# Designing a nanobody against a PEGA domain-containing protein

The target is a PEGA domain-containing protein from Alcaligenaceae.

Target sequence: MAVRVAVRPWGEVLINGRSRGVSPPLREISLAPGRYQVTVRNASAGDHSMTLTVAPDRPAVISHEFK

Starting nanobody, numbered sequentially along its chain: DVQLVESGGGLVQAGGSLRLSCAASGFTFGNSDMYWGRQAPGKGREWVSGISDDGNQKAYASSVKGRFTISRDNAKNTLYLQMNNLKPEDTALYYCVKVDWISGDGVSFAGFEEYWGQGTQVTVSS

Folding the sequences together gives this model.
Amino acid sequence: MAVRVAVRPWGEVLINGRSRGVSPPLREISLAPGRYQVTVRNASAGDHSMTLTVAPDRPAVISHEFK
Amino acid sequence: DVQLVESGGGLVQAGGSLRLSCAASGFTFGNSDMYWGRQAPGKGREWVSGISDDGNQKAYASSVKGRFTISRDNAKNTLYLQMNNLKPEDTALYYCVKVDWISGDGVSFAGFEEYWGQGTQVTVSS
Repeated sequence: MAVRVAVRPWGEVLINGRSRGVSPPLREISLAPGRYQVTVRNASAGDHSMTLTVAPDRPAVISHEFK
Repeated sequence: DVQLVESGGGLVQAGGSLRLSCAASGFTFGNSDMYWGRQAPGKGREWVSGISDDGNQKAYASSVKGRFTISRDNAKNTLYLQMNNLKPEDTALYYCVKVDWISGDGVSFAGFEEYWGQGTQVTVSS
């Protein structure tokens, strides 16, 4: 399943503790259906964590704005 | 419309310094988050450093932190990358990138679009 990614102004995206890269430019992560612990990390603003559920019939998005 | 023109690359010995510039036109530079990316020979693109539209937030890839400094001059529509203590592994084509955010519900964004410059070559010899 393609999971869209958008973190403003930028952030490192970790899925179950493993880095998938920095968004931007990372705009999409392929994940099998299931539940995931997601952390978005910005060096200036710190971490934001969420639980993501990926399902075959629902688009999923990892998005966050650091202020 | 959107134009990004990178300059300041060149050949430099390991340990040396270069300052890259990105001249921007065709949009309101001060409203855009920007970043530098690079692509080494035979490798994919790597995010190097980002800066928020007002310049108050900056970030660096771990491979360049402490050596590179991103900055911007919104009055001159120019983005900069100061590169110090250069290493052969920094050899790459460096790109200036503009990010446009696609609105979503609430405070979250649904996506983004990117506009790329042509790049400037940085070559670091040992």

All structures and binding outcomes here come from computation, not measurement.

## V107->L

Does lengthening the binder's CDR3 valine 107 to leucine matter? Computed binding stays about level, and the parent sequence is kept. V107 has no stable contact with the target, and the mutant cannot be placed reliably enough to say what leucine does.

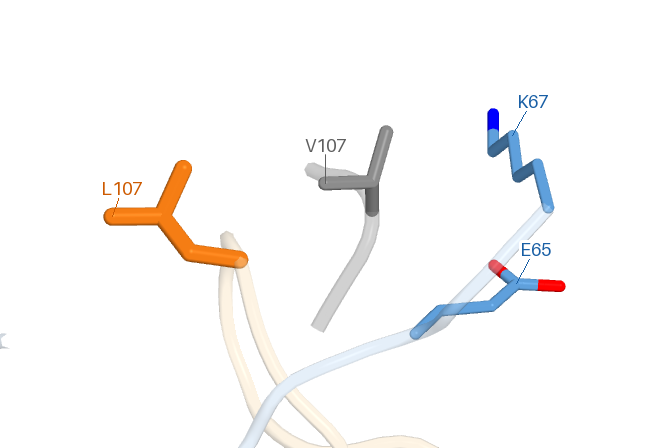
V107->L laid onto the parent's pose near target E65 and K67, with the old side chain gray, the new one orange and target residues blue. Dashes in these pictures mark polar contacts in a single prediction; the text counts only contacts that most of the models share.

## K58->S and V99->I

What about serine at CDR2 position 58 with isoleucine at CDR3 position 99? This mutant comes out ahead in the prediction and becomes the parent sequence. Position 58 still only grazes target W10, and the larger I99 rests on target P24 as valine does. Binder Y35 gains a hydrogen bond to target P9's backbone, while binder Q57 shifts from target P9 to S44. Neither replacement can be credited alone.

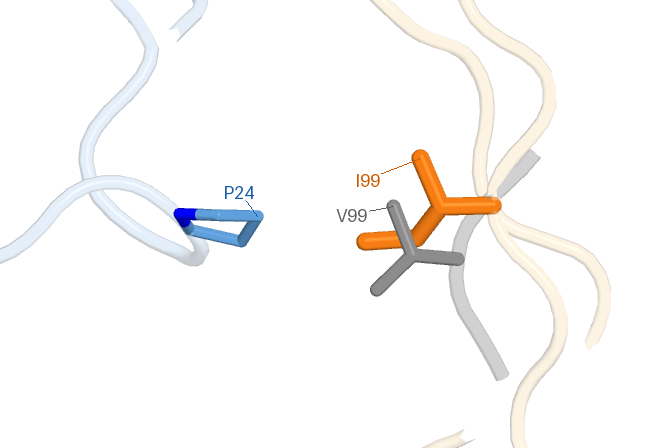
V99->I beside target P24.

## Q57->Y, F109->L and E113->I

How does tyrosine at CDR2 position 57 fare alongside L109 and I113 in CDR3? Computed binding goes down, so the parent sequence stays. Y57 adds contact with target K67, L109 trades target E65 for A6, V7 and S63, and I113 loses a faint touch on target R27. Elsewhere, binder Y35 loses its hydrogen bond and binder W101 leaves target A6, which may outweigh the gains.

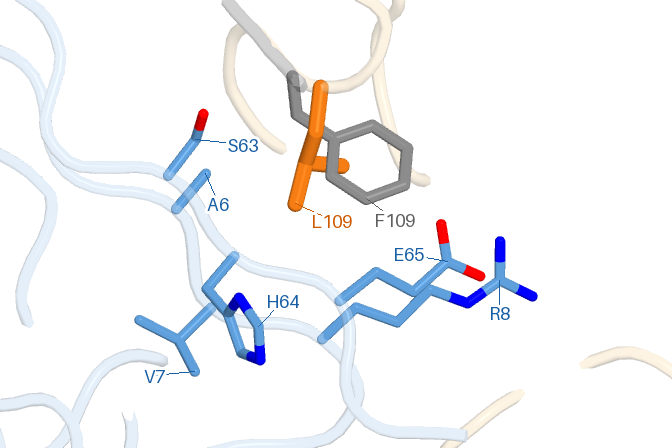
F109->L among target A6, V7, R8, S63 and E65.

## A59->I

Is isoleucine preferable to alanine at CDR2 position 59? Computed binding goes up, and I59 is carried forward. Both side chains lie against target W10, but the larger hydrocarbon probably covers its ring better. Binder framework residue W47 also takes over contact with target P24 from binder I99. Here the gain belongs to a single replacement.

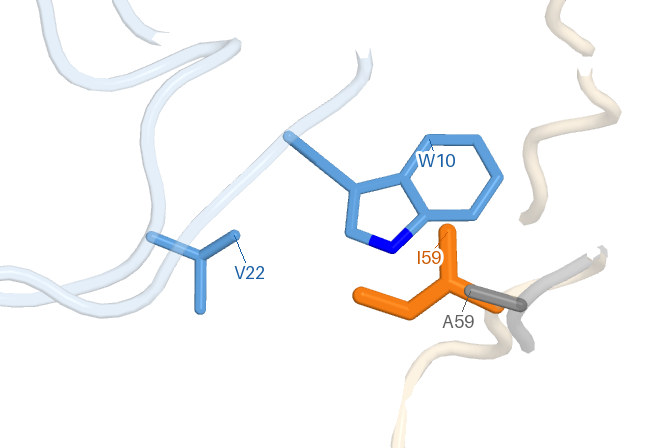
A59->I with target W10 and V22.

## Q57->W, I59->A and F109->I

Suppose the binder takes W57 and I109 while 59 returns to alanine: what follows? The mutant comes out far behind in the prediction and is dropped. W57 reaches target A45, F66 and K67 but leaves W10, and I109 exchanges target E65 for A6. Binder N31 and D53 lose their polar links to target R8. Undoing I59 probably contributes, though the replacements are not separated.

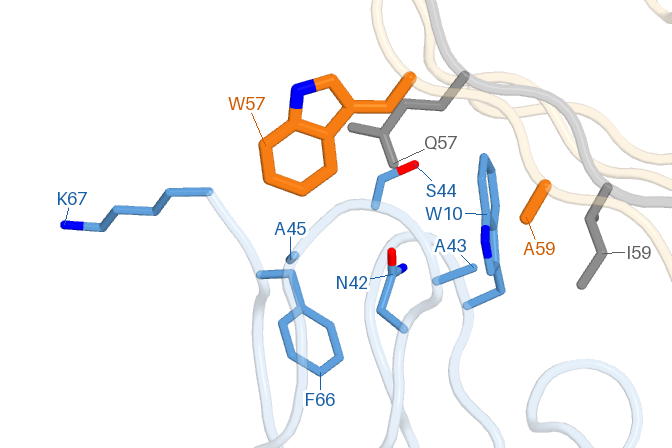
Q57->W and I59->A near target W10, S44, F66 and K67.

## S108->Q and F109->K

What happens with glutamine at 108 and lysine at 109 in CDR3? Computed binding falls, and neither is kept. Binder F109 lies against target R8 and E65, with a backbone hydrogen bond to S63. K109 loses all this and sits near target R4, where like charges probably repel. Q108 gives up only glancing contacts.

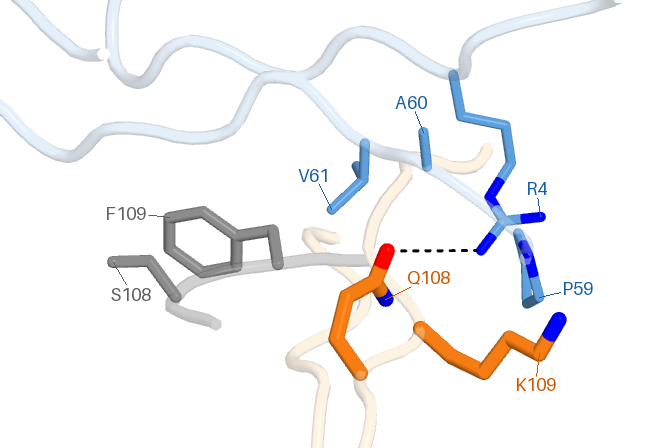
F109->K and S108->Q near target R4 and V61, with the old binder laid onto the new pose.

## Y35->F, Q57->W and G111->Q

Where do F35 in CDR1, W57 in CDR2 and Q111 in CDR3 leave the binder? It comes out ahead in the prediction, and all three join the parent sequence. F35 lacks the hydroxyl that bonds to target P9 but contacts both W10 and P24. Q111 only skims target R4 and A6.

W57 keeps target W10 and S44 while spreading across P9, N42, A45, F66 and K67, a broad surface that plausibly suits a large, flat ring. Unlike the earlier W57 mutant, this one retains I59 and F109, so tryptophan's value may depend on its company.

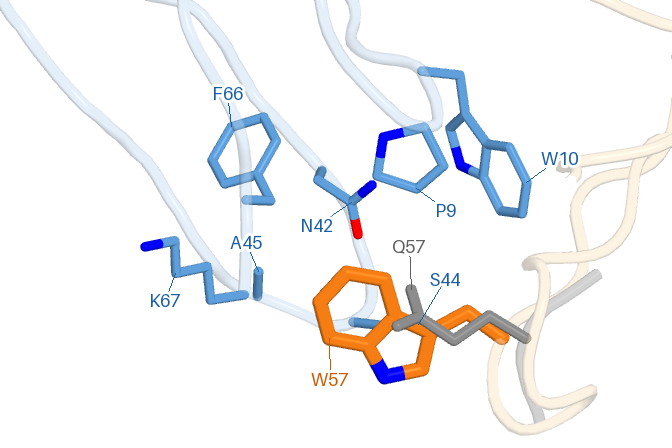
Q57->W amid target P9, W10, N42, S44, A45, F66 and K67.

## V107->G, F109->I and E113->K

How does CDR3 respond to G107, I109 and K113 together? Computed binding rises, making this the new parent sequence. Positions 107 and 113 have no lasting target contact before or after. I109 keeps target R8 and the backbone bond to S63, and exchanges E65 for A6 and V7. A branched hydrocarbon may suit those nonpolar strand residues, although the other replacements could act through loop shape or charge.

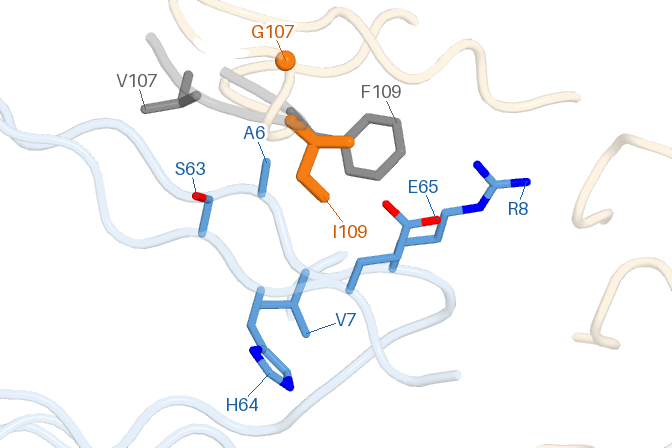
F109->I and V107->G with target A6, V7, R8 and S63.

## S103->L and A110->T

Do leucine at 103 and threonine at 110, both in CDR3, shift the balance? The mutant comes out about even in the prediction, and the parent sequence stands. Position 103 remains off the interface, and T110 brushes target R4, A6 and V61 just as alanine does.

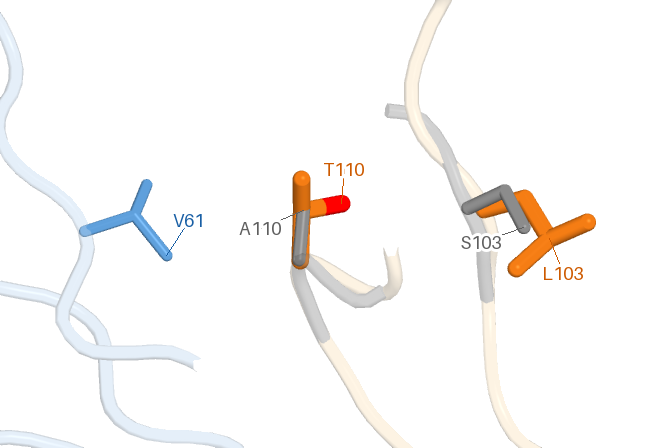
A110->T and S103->L with target V61.

## N31->Y, I51->N and S58->P

What of Y31 in CDR1 with N51 and P58 in CDR2? Computed binding goes down sharply, and the mutant is discarded. The contacts explain little: position 31 still grazes target R8, 58 still grazes target W10, and 51 loses only a faint touch on W10. Proline, or the loss of a hydrophobic isoleucine, might disturb the binder's own fold.

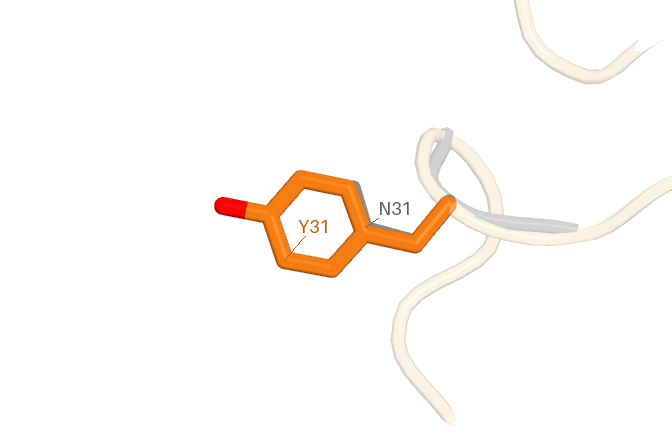
N31->Y, with no target residue close enough to draw.

## W57->P, S58->T, I59->A and I109->L

How does the binder fare with P57, T58, A59 and L109? It falls far behind in the prediction, leaving the parent sequence unchanged. Of the broad target surface under tryptophan, proline retains only W10, and A59 offers that ring less bulk. T58 stays peripheral, while L109 gives up target R8 and adds S63 and E65. The shrunken CDR2 surface is a likely cause.

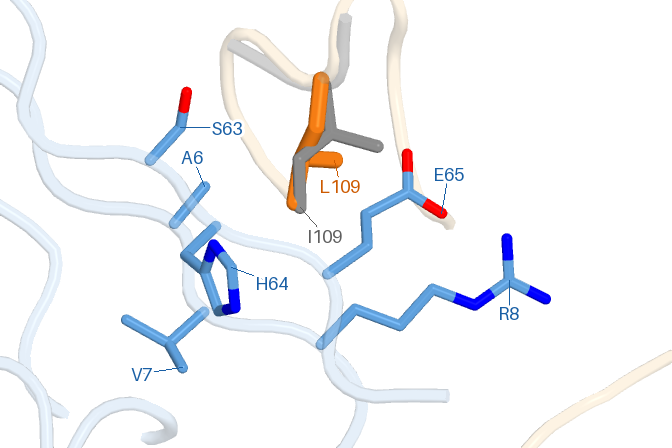
I109->L beside target A6, V7, R8, S63 and E65.

## W57->Y, W101->F, I109->E and Q111->N

What if binder tryptophans 57 and 101 become tyrosine and phenylalanine, alongside E109 and N111? Computed binding drops steeply, and nothing is kept. The mutant has no reliable placement, so its contacts are unknown. In the parent sequence, CDR3's W101 spans target A6 through P9 as well as P24. Smaller rings may cover too little, and E109 would bring charge to nonpolar target A6 and V7.

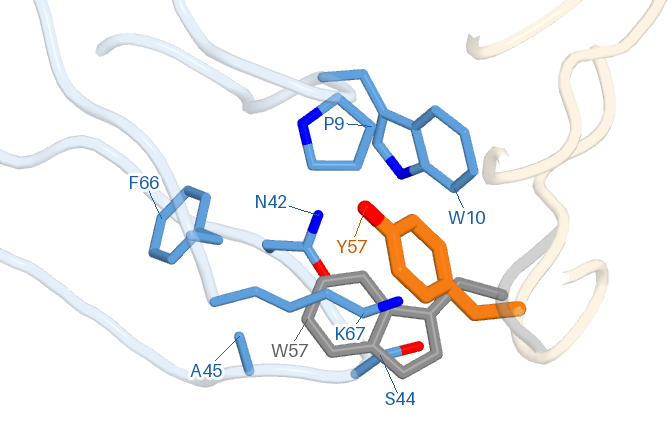
W57->Y laid onto the parent's pose near target P9, W10, S44 and F66.

## N31->Q, D33->Q and F112->H

What do glutamines at CDR1 positions 31 and 33 do alongside histidine at CDR3 position 112? The mutant comes out far behind in the prediction and is set aside. Q31 loses only a marginal contact, but neutral Q33 cannot keep aspartate's salt bridge to target R8. The smaller, more polar H112 loses target A6, L26 and the backbone bond to R27. Either of these larger losses could be costly.

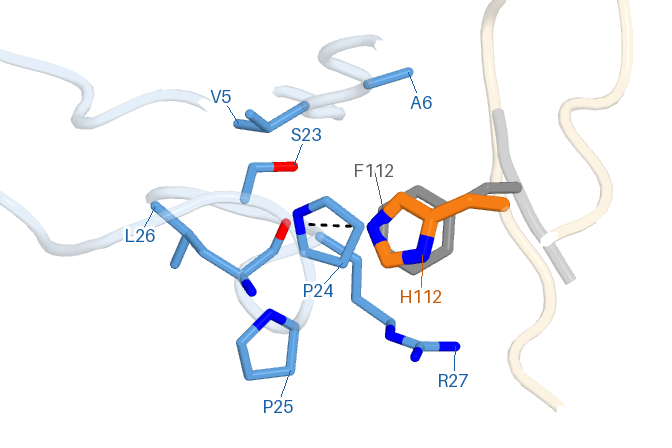
F112->H with target A6, P24, P25, L26 and R27.

## W57->N and I59->A

Which way do asparagine at binder position 57 and alanine at 59 move things? Computed binding goes far down, so the parent sequence holds. N57 touches target W10 and hydrogen-bonds to S44 but abandons the rest of tryptophan's footprint, while A59 meets W10 with a mere methyl group. The polar bond apparently cannot repay the lost surface.

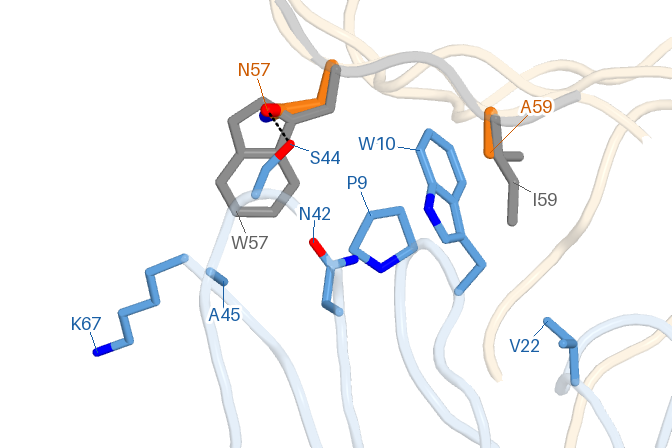
W57->N and I59->A near target P9, W10, S44 and K67.

## G50->L and W57->D

And if CDR2 takes leucine at 50 and aspartate at 57? This mutant lands far behind in the prediction and is not kept. L50 gains contact with target P9, W10 and P24, and D57 hydrogen-bonds to target W10 and N42. Yet most of tryptophan's coverage disappears, and binder F35 leaves target W10, perhaps crowded by leucine. New contacts have to be weighed against those they displace.

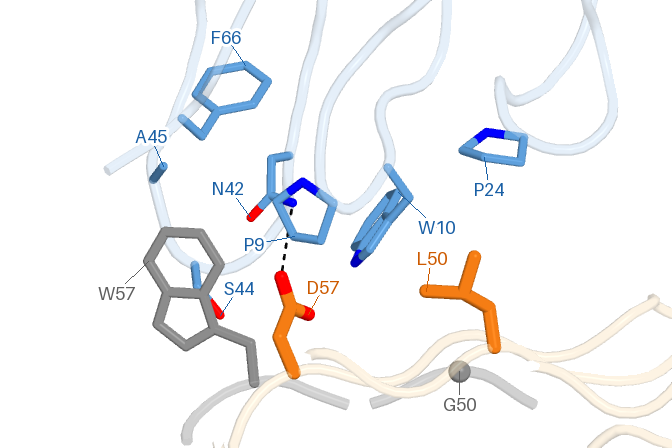
W57->D and G50->L among target P9, W10, P24 and N42.

## S52->K, S58->R and E114->Y

What comes of K52 and R58 in CDR2 with Y114 in CDR3? Computed binding goes down by a wide margin, and the parent sequence remains. K52 meets target P9, and R58 hardly reaches target W10. Y114 swaps a salt bridge with target R27 for a hydrogen bond to the P25 backbone, while binder F112 loses target P25 and L26. Each replacement makes the binder more positive, probably a poor match for this arginine-rich site.

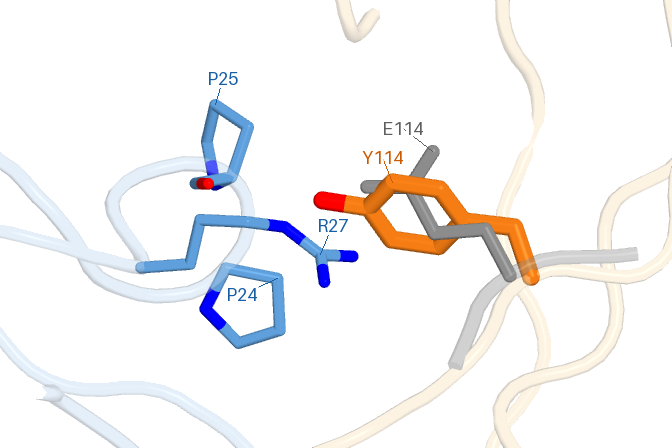
E114->Y beside target P24, P25 and R27.

## I99->Y, Q111->F and F112->M

How does rearranging CDR3's rings with Y99, F111 and M112 turn out? The prediction puts the mutant far behind, and it is dropped. Y99 still meets target P24, but F111 only skims R4, and M112 loses P25 and L26. Binder I109 also slips off target A6 and V7. Flexible methionine may cover the proline-rich loop less well than a flat ring.

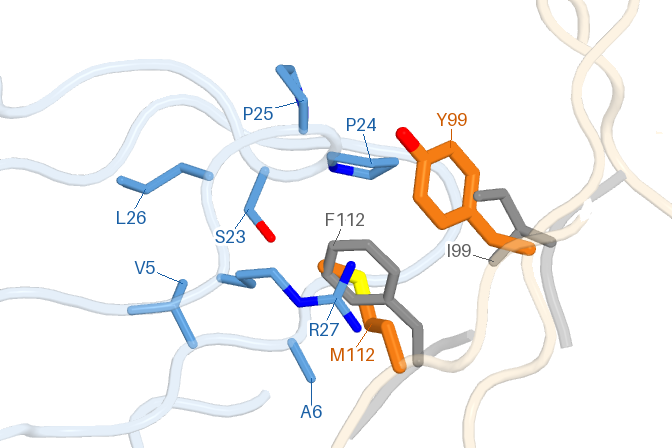
F112->M and I99->Y with target A6 and P24 through R27.

## G30->S, S52->N, D100->E and A110->T

What results from S30 in CDR1, N52 in CDR2, and E100 and T110 in CDR3? Computed binding goes up, and all four are carried forward. Where serine only grazes target W10, N52 settles against P9 and W10, although binder W57 loses target N42. Positions 30 and 100 stay off the interface, and T110 remains marginal. N52 is the likeliest contributor, but no mutant isolates it.

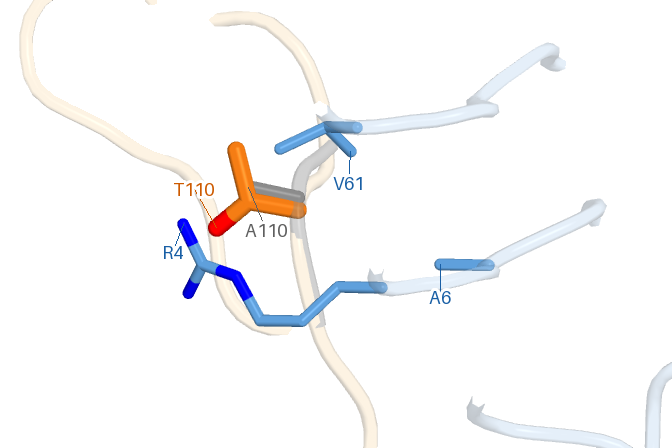
A110->T near target R4, A6 and V61.

## What this target wants from a binder

That last mutant is the best overall, coming out far ahead of the starting nanobody in the prediction, with a confidently modelled interface.

Final sequence: DVQLVESGGGLVQAGGSLRLSCAASGFTFSNSDMFWGRQAPGKGREWVSGINDDGNWSIYASSVKGRFTISRDNAKNTLYLQMNNLKPEDTALYYCVKIEWISGDGGSITQFKEYWGQGTQVTVSS

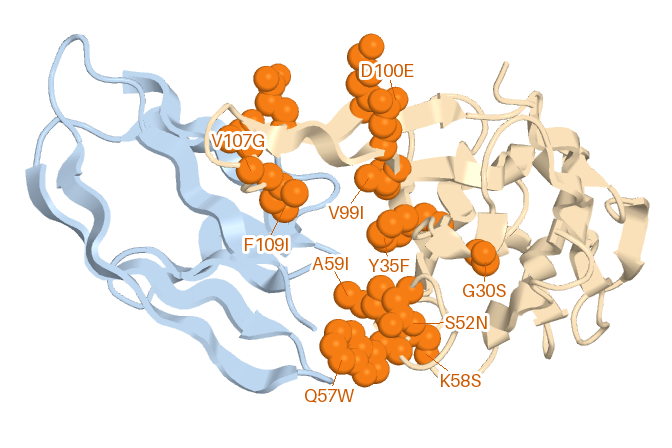
The whole final complex, with the target pale blue, the binder pale orange and side chains that differ from the start as orange spheres.

The predictions favor broad, largely nonpolar coverage of the target's P9–W10 and P24–P25 loops. Around the first, the binder does best with tryptophan at 57 and bulky, aliphatic isoleucine at 59, accompanied by F35 and a compact N52. Around the second, it uses aromatic W47 and F112 with aliphatic I99. Binder W101 bridges both loops and the target strand from A6 to R8. Beside that strand, the predictions favor a hydrophobic residue such as isoleucine at binder position 109, with its backbone bonded to target S63.

They also favor acidic side chains at binder positions 33 and 114, paired with target R8 and R27. They disfavor mutants that remove these salt bridges, put a charge at binder position 109, or shrink binder W57, I59, W101 or F112. The combination of Y31, N51 and P58 warns that even peripheral binder positions are not always free to vary. Because most replacements come in groups, these preferences are inferences, and only the predicted gain from I59 is shown on its own.